Engineer: The target is PA4608, a cyclic diguanosine monophosphate-binding protein from Pseudomonas aeruginosa.

Target sequence: MSDQHDERRRFHRIAFDADSEILQGERRWEVLLHDVSLHGILVGQPQDWNGDPQRPFEARLYLGLDVLIRMEISLAWARDGLLGFECQHIDLDSISHLRRLVELNLGDEELLERELALLVSAHDD

Starting nanobody, numbered sequentially rather than by an antibody scheme: QLQLVESGGGLVQAGGSMRLSCAASRNVIDGLQGWHRQAPGKQRELVAKIVFKRTYLADSVKGRFTISRDNTKNTVYLQMNSLKVEDTAVYYCAALDSDENRTYWGQGTQVTVSS

None of these binders has been made or assayed; the structures and binding effects are all predictions.

The first variant puts leucine in place of Tyr56, a CDR2 residue with no lasting contact with the target. What happens?

Analyst: Predicted affinity stays about level, so the starting design remains the running best. Leu56 rests against the target's Glu113 and the binder's Arg44 reaches the target's Ser121, but the binder's Ser98 loses a backbone hydrogen bond to the target's Arg70. The gains and the loss may cancel.

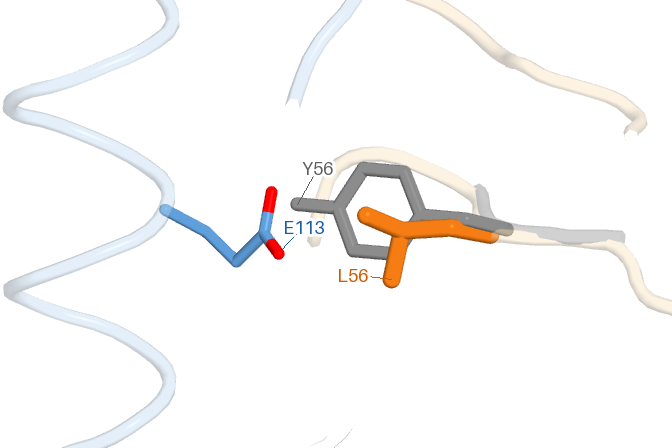
Leucine in place of Tyr56 near Glu113, with the old binder overlaid on the new pose, the old side chain gray, the new one orange and target residues blue. The close-ups each come from a single predicted structure, whose polar contacts are dashed; the text counts only contacts that most of the models share.

Engineer: In CDR3, Leu96 lies against the target's Tyr62 and Leu68. What about phenylalanine in its place?

Analyst: That ranks lower. Its pose is uncertain, so contacts cannot explain why, though a rigid ring may fit this hydrophobic patch less well than leucine.

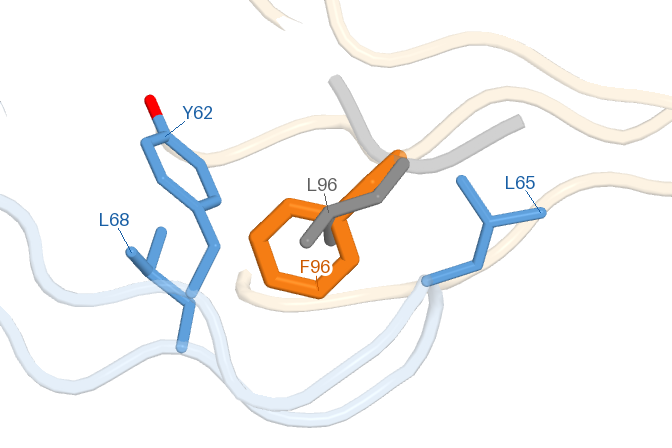
Phenylalanine in place of Leu96, with the target's Tyr62, Leu65 and Leu68.

Engineer: And arginine in place of Phe52, the CDR2 residue touching the target's Ser20, Glu21, Glu30 and Tyr62?

Analyst: The ranking hardly moves, and phenylalanine stays. No dependable structure shows what the arginine does.

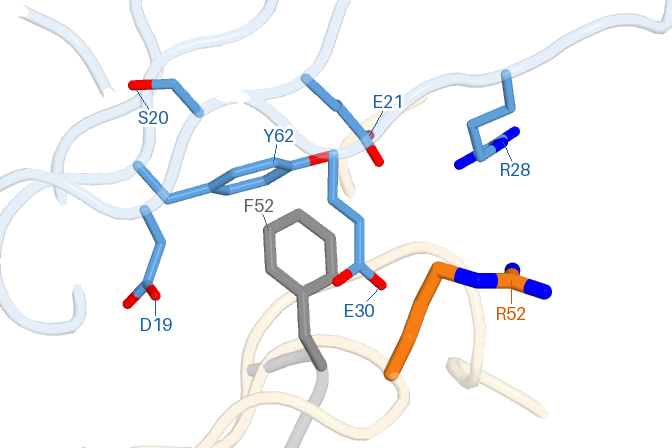
Arginine in place of Phe52, with the target's Glu21, Glu30 and Tyr62.

Engineer: Next come valine in place of Leu32 in CDR1 and tryptophan in place of Val51 in CDR2. Both old residues touch the target's Tyr62, and Val51 also meets its Asp19.

Analyst: Predicted affinity rises sharply, and this becomes the running best. Trp51 spreads across the target's strand residues Asp19, Ser20, Glu21, Glu30 and Tyr62, while Val32 touches Tyr62 and the loop residue Leu65. The binder's Leu96 and Thr103 also pick up Leu65, although its Arg54 loses a salt bridge to Asp19. A broad ring plausibly covers the strands better than valine, but neither substitution can be credited alone.

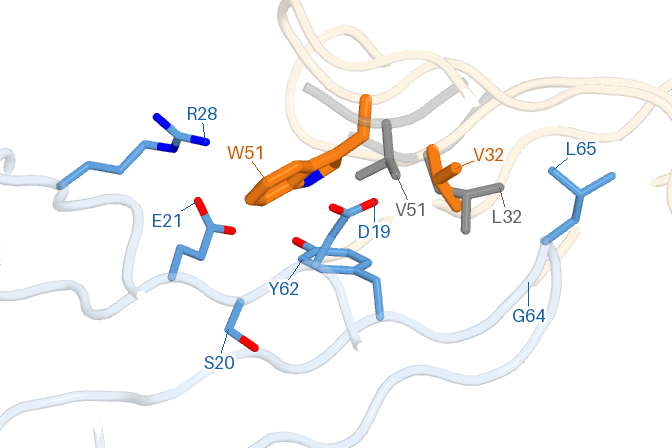
Tryptophan in place of Val51 and valine in place of Leu32, with the target's Asp19, Glu21, Tyr62 and Leu65.

Engineer: Now take glutamine in place of Trp51, glutamate in place of Phe52 and tryptophan in place of Leu96. On the target, Trp51 covers that strand patch, Phe52 now touches Arg28, and Leu96 meets Tyr62 and Leu65 through Leu68.

Analyst: This variant comes out far behind in the prediction, with no reliable pose. Removing two aromatic rings and enlarging residue 96 could each contribute.

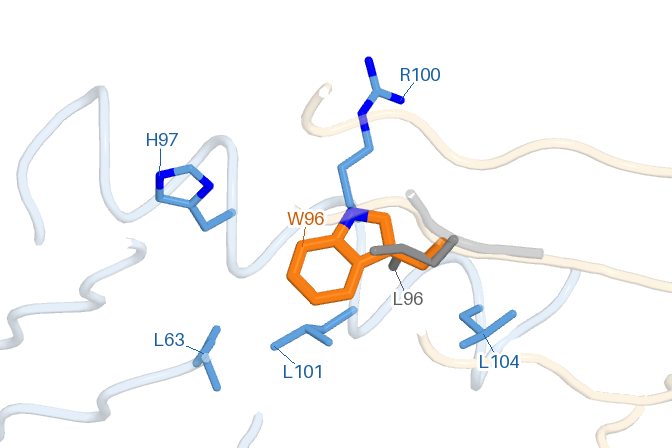
Tryptophan in place of Leu96, with the old binder overlaid on the new pose and the target's Leu63, His97, Arg100 and Leu101.

Engineer: Asp99 in CDR3 forms a salt bridge with the target's Arg60 and a backbone hydrogen bond to its Arg70. How does glutamine in its place fare?

Analyst: Predicted affinity falls. Gln99 only grazes Arg70, and elsewhere the binder loses a backbone hydrogen bond to the target's Tyr62 and packing against its Arg28. The likely cost is that glutamine, in this setting, replaces neither link to the arginines.

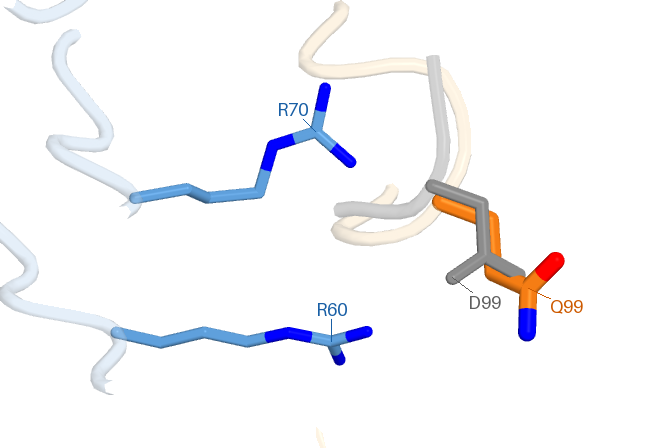
Glutamine in place of Asp99, with the target's Arg60 and Arg70.

Engineer: What about phenylalanine in place of Trp51, on the strand patch, together with alanine in place of Asn101, which touches the target's Leu68 from CDR3?

Analyst: The pair ranks lower. Phe51 keeps the patch except for Glu30, while Ala101 scarcely reaches the target's Leu68 and Arg70. The binder's Ser98 also loses its hydrogen bond to the target's Tyr62. This variant alone cannot say which substitution is responsible.

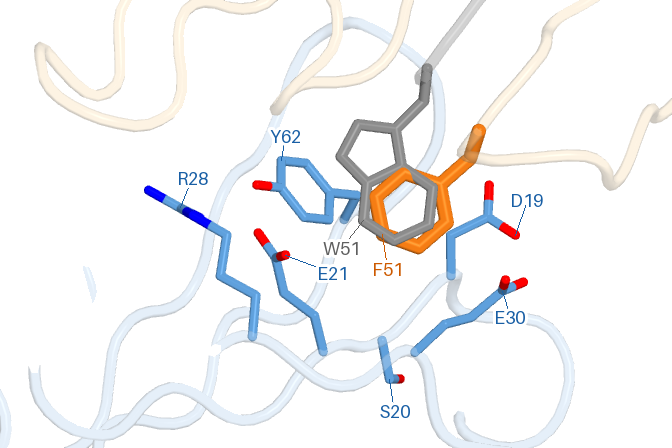
Phenylalanine in place of Trp51, with the target's Asp19, Glu21, Glu30 and Tyr62.

Engineer: Consider methionine in place of Trp51, asparagine in place of Leu96 and glutamine in place of Asp99. The old residues contact the target's strand patch, hydrophobic patch and arginine pair, respectively.

Analyst: Predicted affinity falls steeply, and the binder's placement is unresolved. Disturbing all three regions at once may be too much, especially with a polar amide where leucine met hydrophobic side chains.

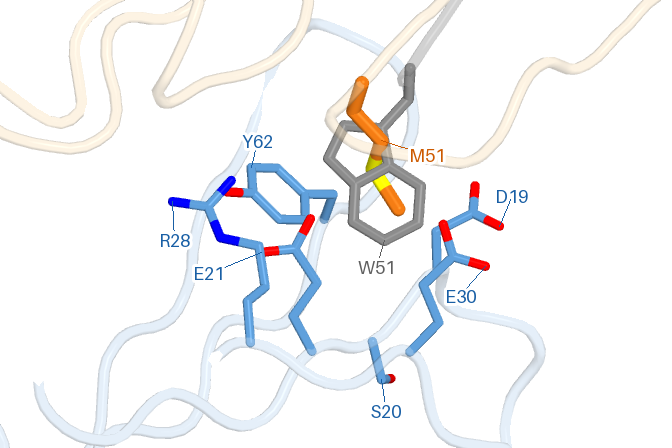
Methionine in place of Trp51, with the target's Asp19, Glu21, Glu30 and Tyr62.

Engineer: Gln33 in CDR1 only brushes the target's Leu65. What does tyrosine in its place do?

Analyst: It ranks far lower, though Tyr33 makes just as little contact. Its neighbours suffer: Asp30 loses its backbone hydrogen bond to the target's Tyr62, and Val32 comes off Leu65. The binder's Arg54 also shifts its salt bridge from the target's Glu30 to Asp19. The bulky ring may act indirectly, by reshaping CDR1.

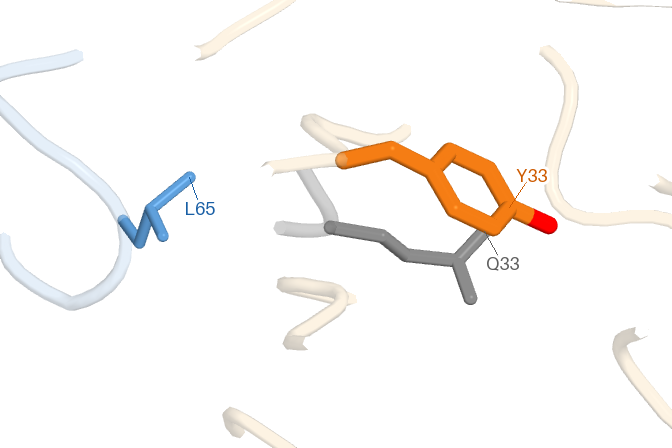
Tyrosine in place of Gln33, with the target's Leu65.

Engineer: Next are asparagine in place of Asp30, alanine in place of Lys53 and glycine in place of Ser98. Asp30 has that backbone bond to Tyr62, and Lys53 in CDR2 has no stable target contact. Ser98 touches the target's Arg60 and hydrogen-bonds to its Tyr62 and Arg70.

Analyst: This comes out slightly ahead in the prediction, and all three enter the running best. Asn30 lies against the target's Arg28 and hydrogen-bonds to it, Ala53 stays out of contact, and Gly98 keeps only the backbone bond to Arg70, which the binder's Asn101 now touches too. The new contacts may just outweigh those lost, but the individual effects are not separable.

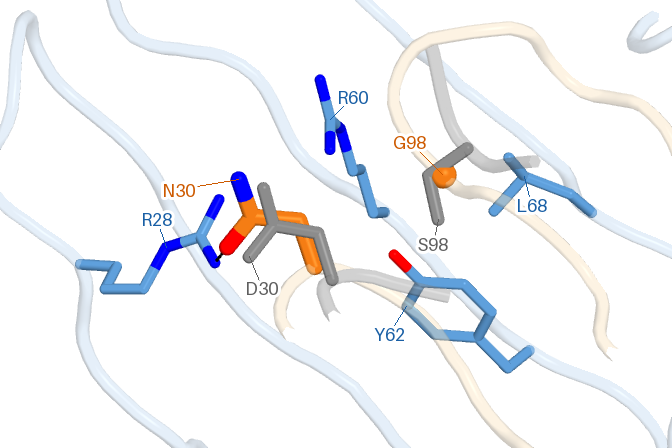
Glycine in place of Ser98 and asparagine in place of Asp30, with the target's Arg28, Arg60 and Tyr62.

Engineer: Trp51 still covers the target's Asp19, Ser20, Glu21, Glu30 and Tyr62. What about tyrosine in its place?

Analyst: The prediction is roughly a tie, so tryptophan stays. Tyr51 contacts Asp19, Glu30 and Tyr62 and hydrogen-bonds to Glu21, while the binder's Arg54 trades Glu30 for the target's Asp17. A smaller aromatic ring apparently serves here too.

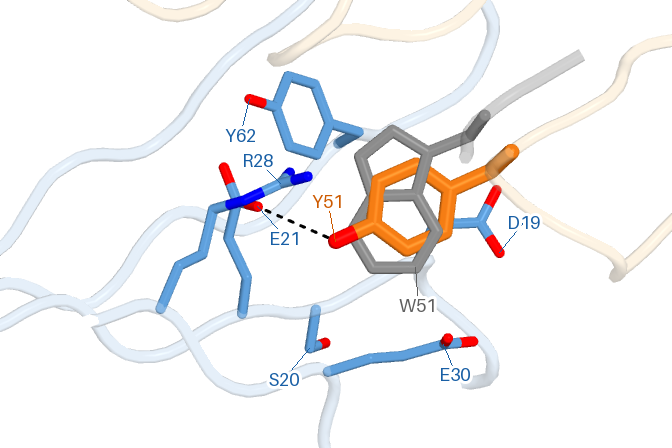
Tyrosine in place of Trp51, with the target's Asp19, Glu21, Glu30 and Tyr62.

Engineer: And glutamate in place of Gly98 with lysine in place of Thr103, both in CDR3? Gly98 has its backbone bond to the target's Arg70, and Thr103 hydrogen-bonds to the backbone of the target's Leu65.

Analyst: That variant ranks far lower and gives no trustworthy pose. Long, charged side chains may be hard to fit where the two chains approach closely, but that is conjecture.

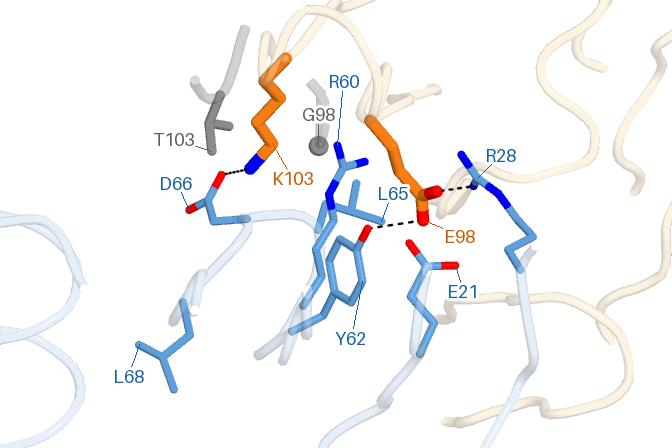
Glutamate in place of Gly98 and lysine in place of Thr103, with the target's Arg60, Tyr62 and Leu65.

Engineer: Another variant has aspartate in place of Gly34, threonine in place of Asp99 and tryptophan in place of Asn101. On the target, CDR1's Gly34 skims Leu65, Asp99 holds Arg60 and Arg70, and Asn101 touches Leu68 and Arg70.

Analyst: There is a large fall in predicted affinity, and the new contacts are too uncertain to read. A charge beside Leu65, the loss of the salt bridge and bulk at position 101 are all possible causes.

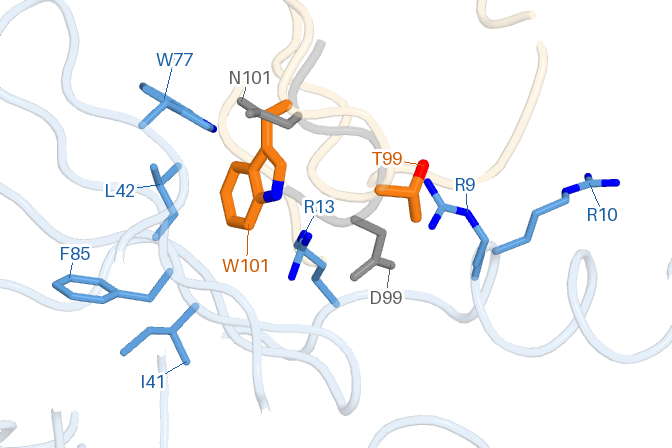
Tryptophan in place of Asn101 and threonine in place of Asp99, with the old binder overlaid on the new pose and the target's Arg9, Arg10, Arg13 and Trp77.

Engineer: What about phenylalanine in place of Trp51 by itself, on the same strand patch?

Analyst: It comes out far ahead in the prediction and becomes the running best. Phe51 retains the whole patch, including the target's Glu30, and the neighbouring Phe52 gains contact with the target's Glu21. A compact, nonpolar ring may let both residues settle better, though the contact changes are small for such a gain. The earlier setback with this substitution may therefore reflect Ala101, but the binder also differed at positions 30, 53 and 98.

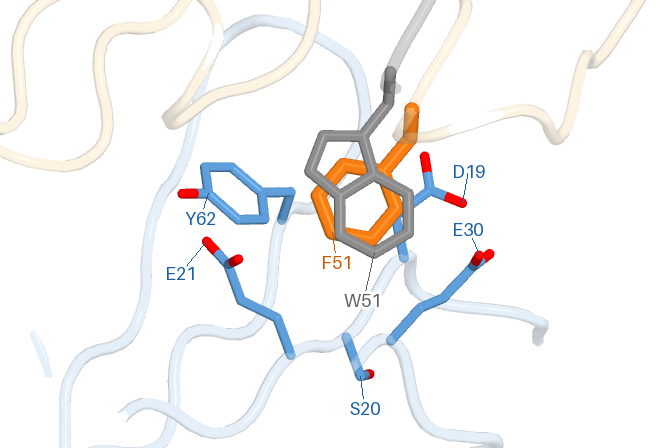
Phenylalanine in place of Trp51, with the target's Asp19, Ser20, Glu21, Glu30 and Tyr62.

Engineer: Next is tryptophan in place of Gly34, which skims the target's Leu65, with valine in place of Lys49, a CDR2 residue salt-bridged to the target's Asp19.

Analyst: Predicted affinity falls a long way. Both new side chains press against Leu65, but the binder's Val32 and His36 lose it, and the salt bridge is gone. The added hydrophobic contacts seem to displace existing ones while costing a charge pair.

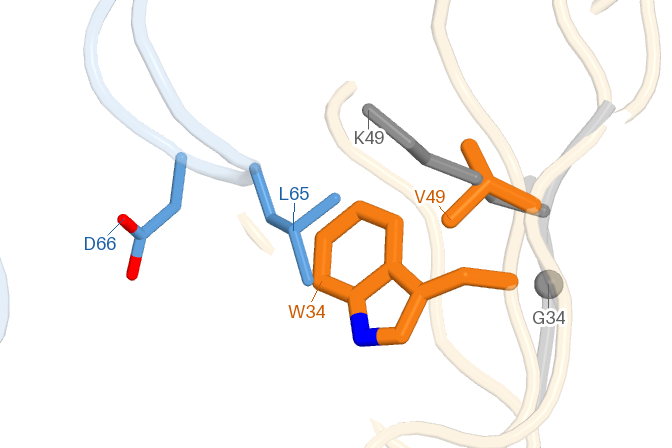
Valine in place of Lys49 and tryptophan in place of Gly34, with the old binder overlaid on the new pose and the target's Leu65 and Asp66.

Engineer: Asp99 still engages the target's Arg60 and Arg70. How does glutamine in its place do in this running best?

Analyst: It ranks about the same, and aspartate is kept. Gln99 now hydrogen-bonds to Arg60 and preserves the backbone bond to Arg70, although the binder's Asn30 lets go of the target's Arg28. Together, the two glutamine-only variants suggest that holding these arginines matters more than the charge itself.

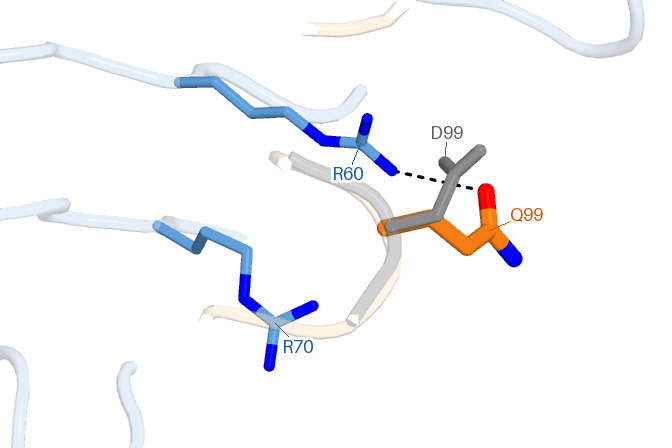
Glutamine in place of Asp99, with the target's Arg60 and Arg70.

Engineer: Take isoleucine in place of Leu96, glutamate in place of Gly98 and aspartate in place of Asn101. On the target, Leu96 covers Tyr62 and Leu65 through Leu68, Gly98 makes backbone bonds to Arg60 and Arg70, and Asn101 touches Leu68 and Arg70.

Analyst: The combination lands far behind in the prediction. Ile96 misses the target's Asp66 and Val67. Glu98 forms a salt bridge with Arg60 but sits near the target's Glu21, and the binder's Asp99 loses both arginines. Asp101 lies close to the target's Asp91 and Asp93. Charge repulsion and reduced packing probably share the blame.

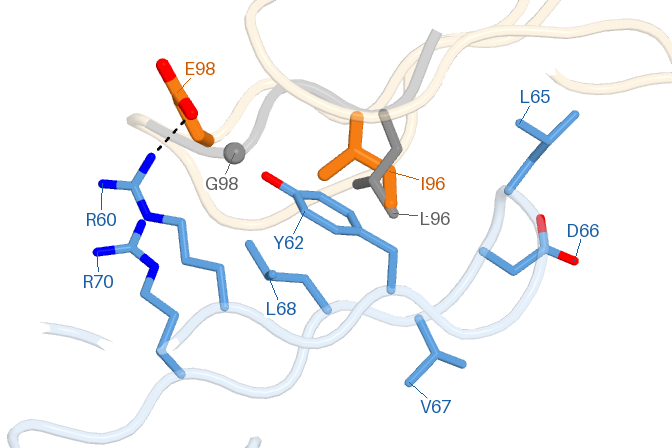
Isoleucine in place of Leu96 and glutamate in place of Gly98, with the target's Arg60, Tyr62, Leu65 through Leu68 and Arg70.

Engineer: Phe52 now lies against the target's Glu21, Arg28, Trp29 and Glu30. What does arginine in its place do here?

Analyst: It ranks lower. Arg52 makes a salt bridge with Glu21 and touches Glu30, but sits near the positive Arg28. The binder's Phe51 loses the target's Ser20, and Arg54 loses its bridge to Glu30. New salt bridges elsewhere apparently do not compensate. This substitution made little difference in the starting design, so its cost probably depends on how the surrounding residues seat position 52.

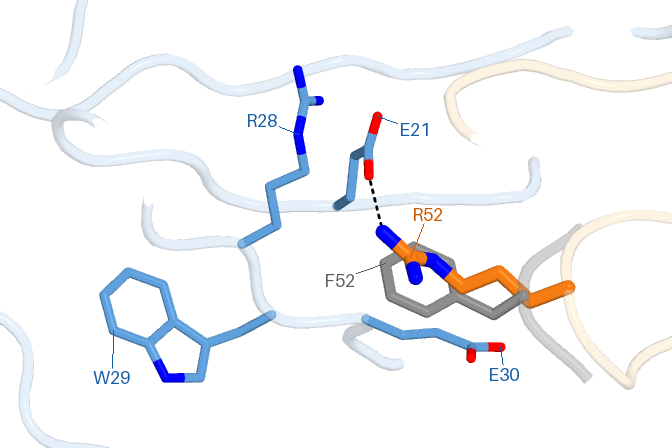
Arginine in place of Phe52, with the target's Glu21, Arg28, Trp29 and Glu30.

Engineer: Which design is best overall?

Analyst: The one with asparagine in place of Asp30, valine in place of Leu32, phenylalanine in place of Val51, alanine in place of Lys53 and glycine in place of Ser98. It ranks far higher than the start, with a confidently predicted interface.

Its sequence: QLQLVESGGGLVQAGGSMRLSCAASRNVINGVQGWHRQAPGKQRELVAKIFFARTYLADSVKGRFTISRDNTKNTVYLQMNSLKVEDTAVYYCAALDGDENRTYWGQGTQVTVSS

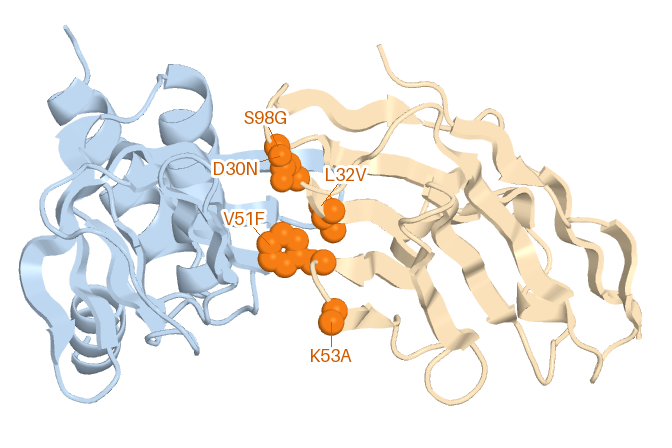
The whole final complex, with the target pale blue, the binder pale orange and side chains that differ from the start as orange spheres.

Engineer: So what does this target want from a binder?

Analyst: The predictions favor aromatic rings over the target's strands. At binder position 51, phenylalanine does best in the final setting, ahead of tryptophan and tyrosine, with Phe52 beside it. The binder's Lys49 and Arg54 flank them, pairing with the target's Asp19 and Glu30.

Around the target's Tyr62 and Leu65, they favor moderate aliphatic side chains, Val32 and Leu96, supported by the framework's His36 and Leu46 and a hydrogen bond from Thr103. The target's arginines take polar partners: Asn30 for Arg28, and Gly98's backbone and Asp99 for Arg60 and Arg70, with a neutral Asn101 alongside. Glutamine is tolerated at 99 when it keeps both links.

The predictions disfavor aromatic bulk at binder positions 33 and 96, and arginine at 52 when it faces the target's Arg28. Enlarging Gly34 and adding charges at 98, 101 or 103 also look best avoided, though that evidence comes only from combined substitutions.